The target was a bacterial DUF2442 domain-containing protein.

Target sequence: MSTLRIEQSEARAQHVKVTADTLTVDLTDGRTISVPLAWFPRLLHGSVSERSNWRFIARGEGIHWTNLDEDISVEGLLHGQQSRESHASLERWLKNRQRKKSSHDKTPNRGLQPTLCTQKTRARRG

Starting minibinder sequence: MSKEEKAEAFQEEVDEYLFLIARAGRYKDKEAFEKLLSELKKRLKEGIKELRALFKEEYSEKERYLDNFIKDILRRFKEKVRNAEKILYQ

Predicted structure:
Amino acid sequence: MSTLRIEQSEARAQHVKVTADTLTVDLTDGRTISVPLAWFPRLLHGSVSERSNWRFIARGEGIHWTNLDEDISVEGLLHGQQSRESHASLERWLKNRQRKKSSHDKTPNRGLQPTLCTQKTRARRG
Amino acid sequence: MSKEEKAEAFQEEVDEYLFLIARAGRYKDKEAFEKLLSELKKRLKEGIKELRALFKEEYSEKERYLDNFIKDILRRFKEKVRNAEKILYQ
């Protein structure tokens, strides 16, 4: 019967859960993978909001965290791959992240923009 | 499709290319790396030009938002391509 097309045999992410200590990914083939969050230091250093701000990439072959700019592949998880980011790269990211938080984060509820936009309100009434 | 939706779709397309480029580097697949990089450079040039034209006509105040959006994309492109090149040629 070919009238119902079901994606078969390819393991892709279909559900992601991030907690303070665990990354859990449900796959389309029924498997669930849980790994320590510390495998991915950018997720470990992320806020709850940033950890939750993910989307599927490459049709579920990967997961992308927008604000943290972290990519995790399903293939990598299945092979036990941790972050390959060097200590120097992580330190640069942490330093740059602190600068951005100091200069922009005056309004806690601005989670949807990649960078905080200055809201310009003109007090002039015509 | 709104121009904000077009910008989001463009970002998603770039993110996909960057994921695949990083994967090509990890697999030492020089042919895939070069093909994907060439395609992404072309898409960046075309997409940035399209977005700037769309935003220029309607909202001058949105030019600052678009400028930051494009700067972020280009920064991520440079970083991820450089990292993939490093791995590829180790």

Every structure and binding outcome described here was predicted by computation rather than measured.

## Variant 1: Asp15Lys

Asp15Lys, in the binder's first helix, sharply decreased predicted affinity. Asp15 had formed a salt bridge with target Arg55 and rested against target His64, whereas the lysine variant could not be placed reliably. A positive charge facing an arginine was probably unfavorable. The starting design remained the template, the best design so far and the basis for the next variant.

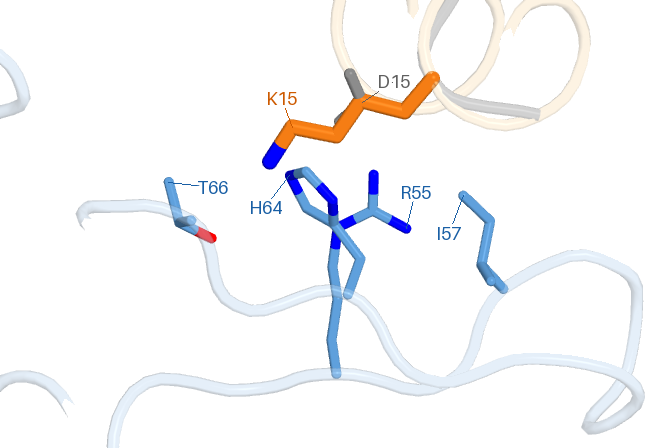
Asp15Lys laid onto the template's pose, with the old side chain in gray, the new one in orange, and target Arg55, Ile57, His64 and Thr66 in blue. Dashes in these pictures mark polar contacts in a single prediction; the description keeps to bonds found in a majority of the models.

## Variant 2: Asp15Trp

Asp15Trp was predicted to impair binding and was dropped. No dependable binding arrangement emerged. Tryptophan cannot replace the salt bridge to target Arg55, and its bulk may have been hard to accommodate.

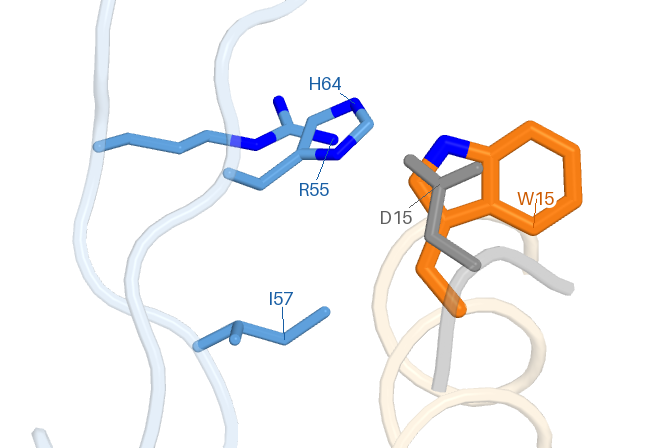
Asp15Trp beside target Arg55, Ile57 and His64.

## Variant 3: Arg26Glu

With Arg26Glu in the first helix, predicted affinity increased greatly, and this variant became the template. Arg26 had only grazed target Ser73 and Gln81. Glu26 hydrogen-bonded to Gln81 and formed a salt bridge with target Arg84. The binder shifted, bringing its Ile87 against Arg84, while its Lys80 lost salt bridges to target Asp69 and Asp71. Removing a positive charge near Arg84 plausibly helped, apart from anything the new contacts added.

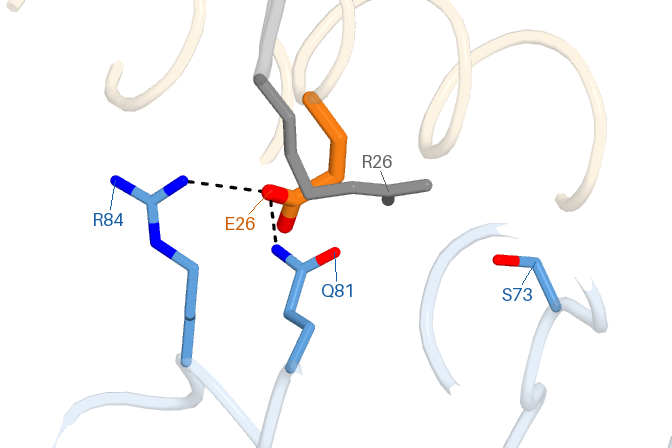
Arg26Glu with target Ser73, Gln81 and Arg84.

## Variant 4: Phe19Lys

Phe19Lys, in the first helix, came out far behind in the prediction and was discarded. Phe19 had lain across target Ile57, Ala58, Glu61, Gly62, Asp71 and Ser73, a surface formed mostly by strands. Lys19 paired with Asp71, and the binder docked differently. The salt bridge apparently could not replace the ring's broad packing.

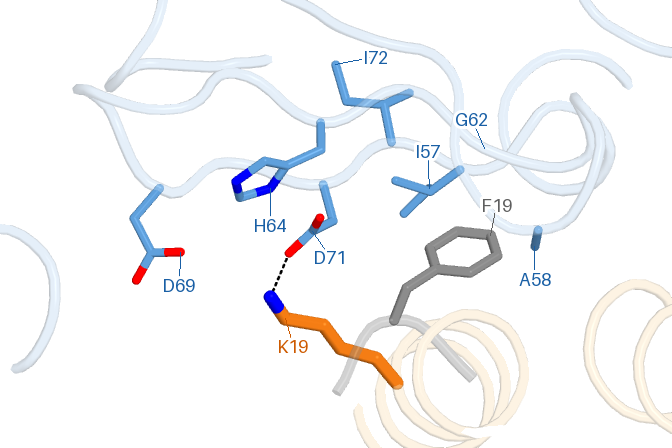
Phe19Lys among target residues including Ile57, Ala58, Gly62 and Asp71.

## Variant 5: Phe19Val

The Phe19Val variant was expected to be a much weaker binder, so the template stayed. Its position on the target was uncertain. Valine is hydrophobic, but probably too small to cover the surface under the phenylalanine ring.

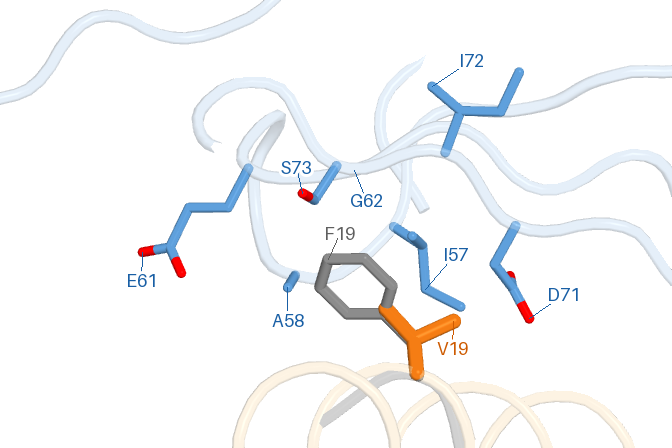
Phe19Val laid onto the template's pose, with target residues including Ile57, Gly62, Asp71 and Ser73.

## Variant 6: Asp15Val/Arg23Met

Predicted binding was reduced by Asp15Val/Arg23Met, both in the first helix, and neither edit was kept. Val15 still touched target His64 but lost the hydrogen bond to it and the salt bridge to target Arg55. Met23 gave up arginine's salt bridge to target Glu61 and only brushed target Ser73. The lost polar contacts may explain the result, though this variant did not separate the edits.

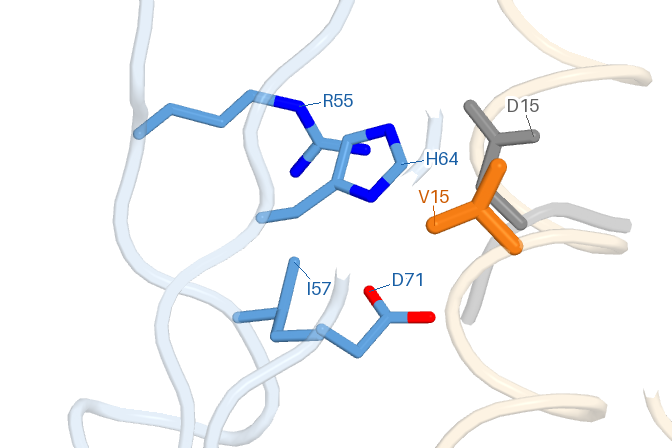
Asp15Val with target Arg55, Ile57, His64 and Asp71.

## Variant 7: Gln90Met

Gln90Met, at the binder's C-terminus, left predicted binding essentially unchanged and was not adopted. Both side chains made only marginal contact with target Arg84, suggesting that this position contributed little.

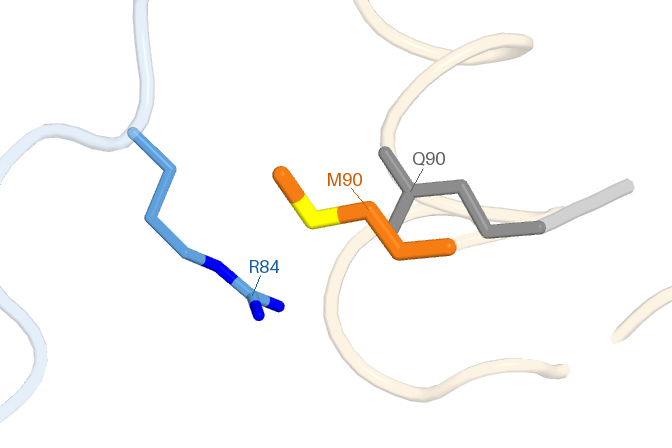
Gln90Met near target Arg84.

## Variant 8: Tyr27Arg/Asp67Ser

Tyr27Arg/Asp67Ser was predicted to improve binding, and both edits entered the template. In the first helix, Tyr27 had hydrogen-bonded to target Glu75, and Arg27 formed a salt bridge with it instead. Binder position 67, in the third helix, had no consistent target contact before or after. The binder shifted, and its Lys80 regained salt bridges to target Asp69 and Asp71. Better charge matching with these acidic residues is a plausible reason, but neither edit can be credited alone.

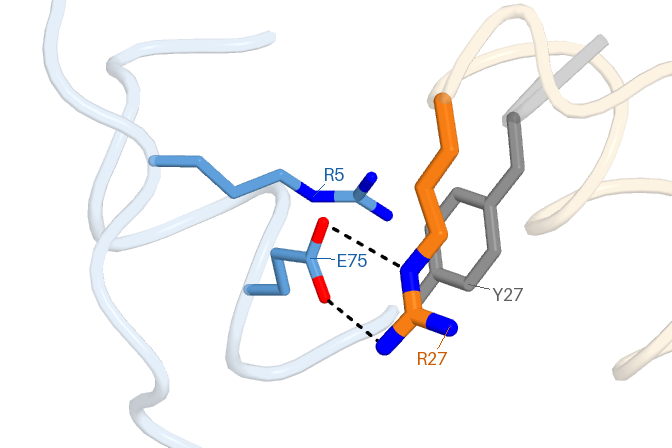
Tyr27Arg with target Arg5 and Glu75.

## Variant 9: Ala7Asp

Predicted affinity decreased with Ala7Asp, early in the first helix, and alanine was retained. Neither residue engaged the target steadily, so direct contacts did not explain the result. The binder did shift, and its Lys80 lost the salt bridge to target Asp71.

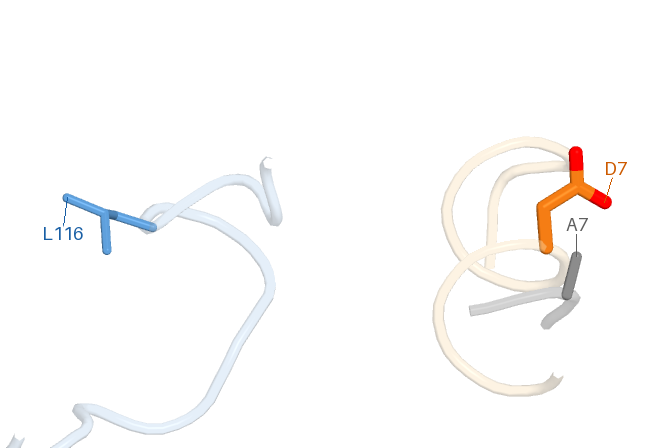
Ala7Asp with target Leu116.

## Variant 10: Glu26Gln

Glu26Gln came out about level in the prediction, and the template kept glutamate. Gln26 lost the salt bridge to target Arg84 and the hydrogen bond to target Gln81, and merely skimmed the surface. This suggests that the earlier gain at this position owed more to removing arginine than to glutamate's contacts.

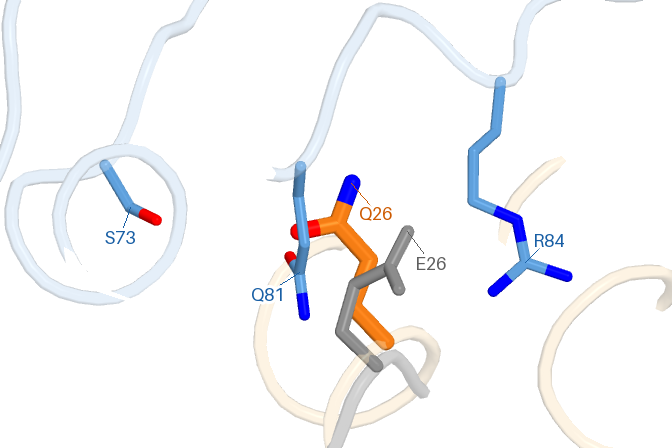
Glu26Gln beside target Ser73, Gln81 and Arg84.

## Variant 11: Phe19Val

On the updated template, Phe19Val again greatly reduced predicted binding and was discarded. The ring's extensive packing gave way to a complex that could not be modelled with confidence. The edits adopted in between apparently did not compensate for a smaller side chain here.

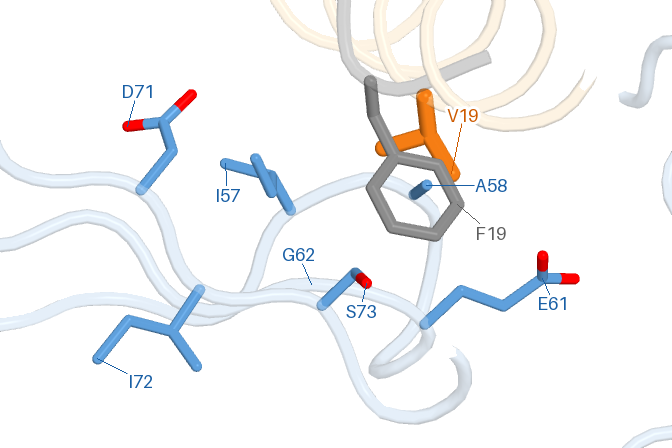
Phe19Val among target residues including Ile57, Ala58, Glu61 and Asp71.

## Variant 12: Asp15Lys

Asp15Lys, repeated on the current template, came out far behind in the prediction and was dropped. Aspartate's salt bridge to target Arg55 and hydrogen bond to target His64 disappeared, and Lys15 sat close to Arg55, consistent with charge repulsion. Binder Glu12 gained a salt bridge to Arg55, which was evidently not enough.

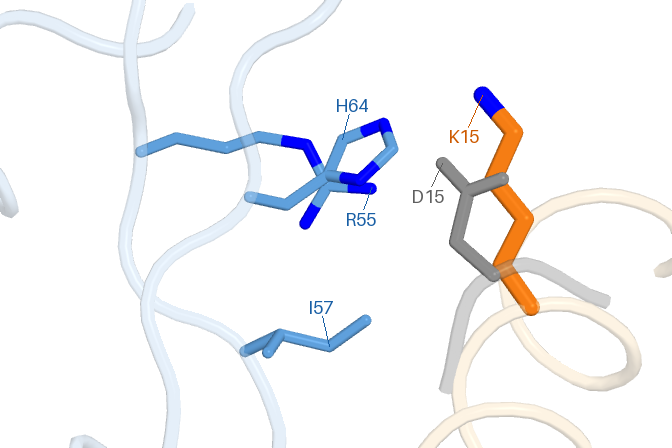
Asp15Lys with target Arg55, Ile57 and His64.

## Variant 13: Leu20Ile/Arg76Gln

Leu20Ile/Arg76Gln was predicted to impair binding severely and was not carried forward. In the first helix, Ile20 lost leucine's faint contact with target Ala58. In the third, Gln76 still lay against target Asp69 but lacked arginine's salt bridge to it. The binder moved, and its Arg23 lost the salt bridge to target Glu61. Losing the charge at position 76 is a plausible cause, although the edits were not tested separately.

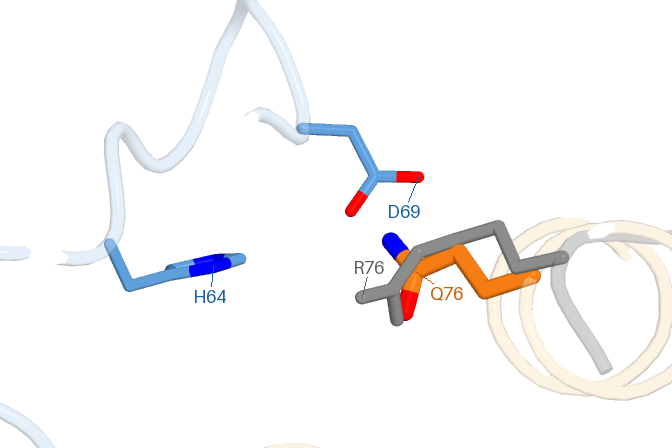
Arg76Gln with target His64 and Asp69.

## Variant 14: Tyr59Glu/Asn83Ala

The Tyr59Glu/Asn83Ala variant was expected to be a stronger binder and became the template. Binder position 59 lay in a loop and position 83 in the third helix, and neither had lasting target contact before or after. The binder shifted, but the contacts offered no explanation for the gain or for which edit mattered.

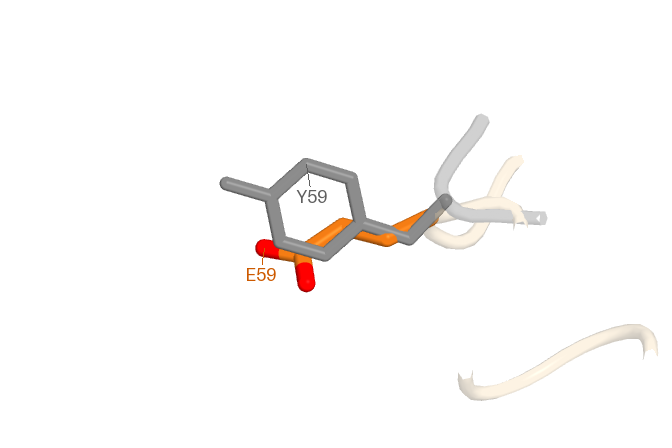
Tyr59Glu, with no target residue close enough to be drawn.

## Variant 15: Arg23Met

Predicted binding was about the same with Arg23Met alone, and arginine stayed in the template. The salt bridge to target Glu61 was replaced by packing against target Ser73 and Glu75, which may have offset its loss. This points toward Asp15Val as the costly edit in variant 6, although the template had changed since then.

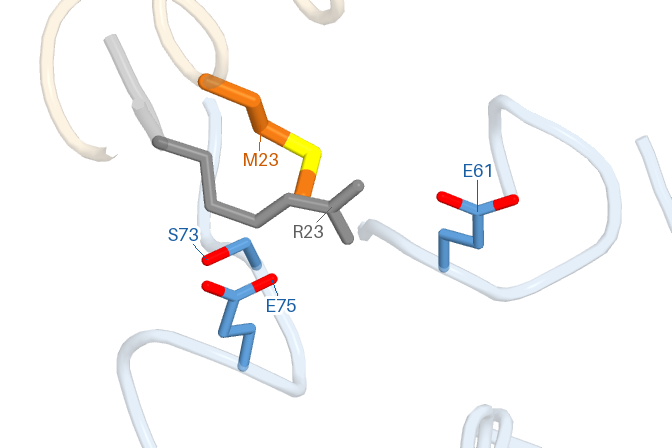
Arg23Met with target Glu61, Ser73 and Glu75.

## Variant 16: Glu12Met/Asp15Gly

Glu12Met/Asp15Gly, both in the first helix, decreased predicted affinity and was set aside. Met12 leaned on target Arg55 as Glu12 had. Gly15 lost aspartate's bonds to target Arg55 and His64 and scarcely reached target Ile57. That loss fits the other results at position 15, and glycine can also destabilize a helix, but Glu12Met may have contributed.

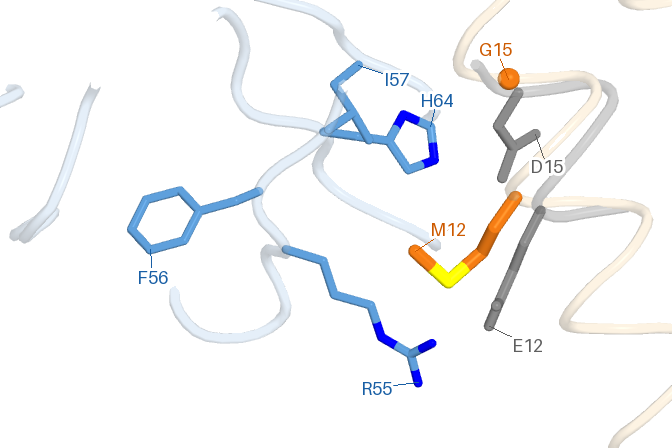
Glu12Met/Asp15Gly with target Arg55, Phe56, Ile57 and His64.

## Variant 17: Leu20Phe

Leu20Phe came out behind in the prediction, so leucine remained. Phe20 made fuller contact with target Ala58, but binder Phe19 lost contact with target Asp71, and binder Arg23 switched its salt bridge from target Glu61 to Glu75. The larger ring may have disturbed its neighbors.

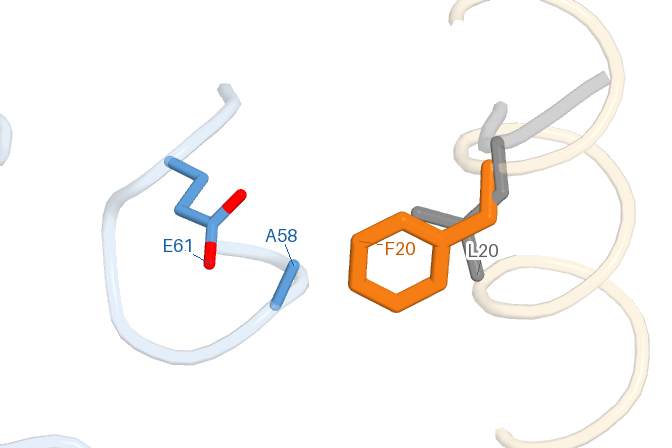
Leu20Phe beside target Ala58 and Glu61.

## Variant 18: Ile87Asn

Ile87Asn, in the third helix, made no appreciable difference to predicted affinity and was not adopted. Ile87 had rested against target Arg84, which Asn87 hardly reached, so that contact appeared dispensable.

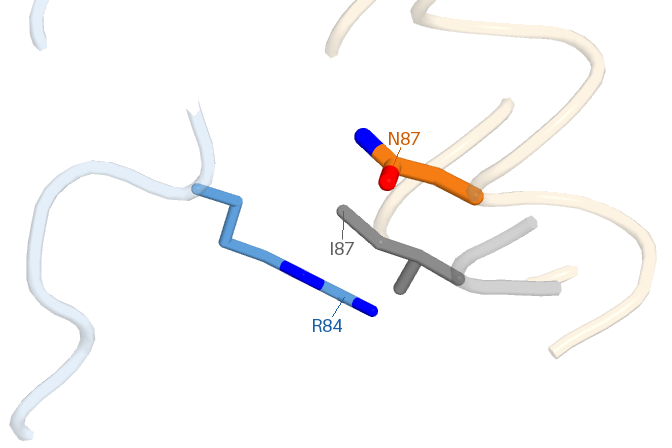
Ile87Asn near target Arg84.

## Final design

The best design overall was variant 14, carrying Arg26Glu/Tyr27Arg/Tyr59Glu/Asp67Ser/Asn83Ala. It was expected to be a much stronger binder than the starting design, and its interface was predicted with confidence.

Final sequence: MSKEEKAEAFQEEVDEYLFLIARAGERKDKEAFEKLLSELKKRLKEGIKELRALFKEEESEKERYLSNFIKDILRRFKEKVRAAEKILYQ

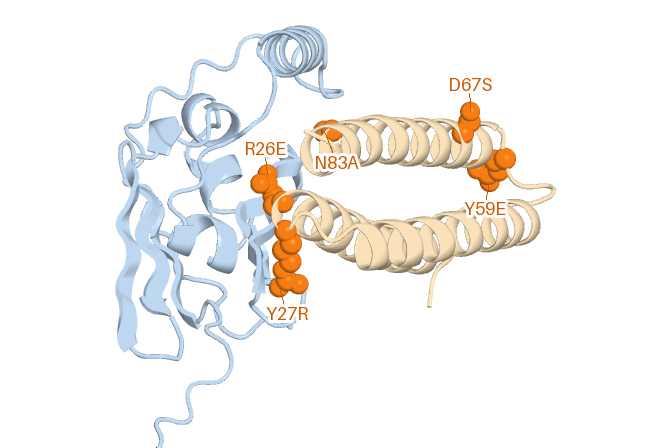
The final complex, with the target in pale blue, the binder in pale orange, and side chains that differ from the start as orange spheres.

## What the predictions favored

Binder positions 15 and 19 appeared to carry the interface. The predictions favored aspartate at 15, paired with target Arg55 and His64, and a broad aromatic side chain, phenylalanine, at 19, covering the target surface around Ile57, Gly62 and Asp71.

Around this core, the favored designs placed positive side chains opposite acidic ones: binder Arg27 at target Glu75, binder Arg76 at target Asp69, and binder Lys80 at target Asp69 and Asp71. Support for these was less direct, since positions 27 and 76 changed only alongside other edits and Lys80 was never edited. Binder position 26 accepted glutamate or glutamine, position 23 accepted arginine or methionine, and positions 87 and 90 tolerated the edits tried.

The predictions argued most strongly against a positive charge at binder position 15 or 26, near target Arg55 and Arg84 respectively, against lysine or valine at 19, and against Leu20Ile/Arg76Gln. They also disfavored tryptophan at 15, phenylalanine at 20 and aspartate at 7.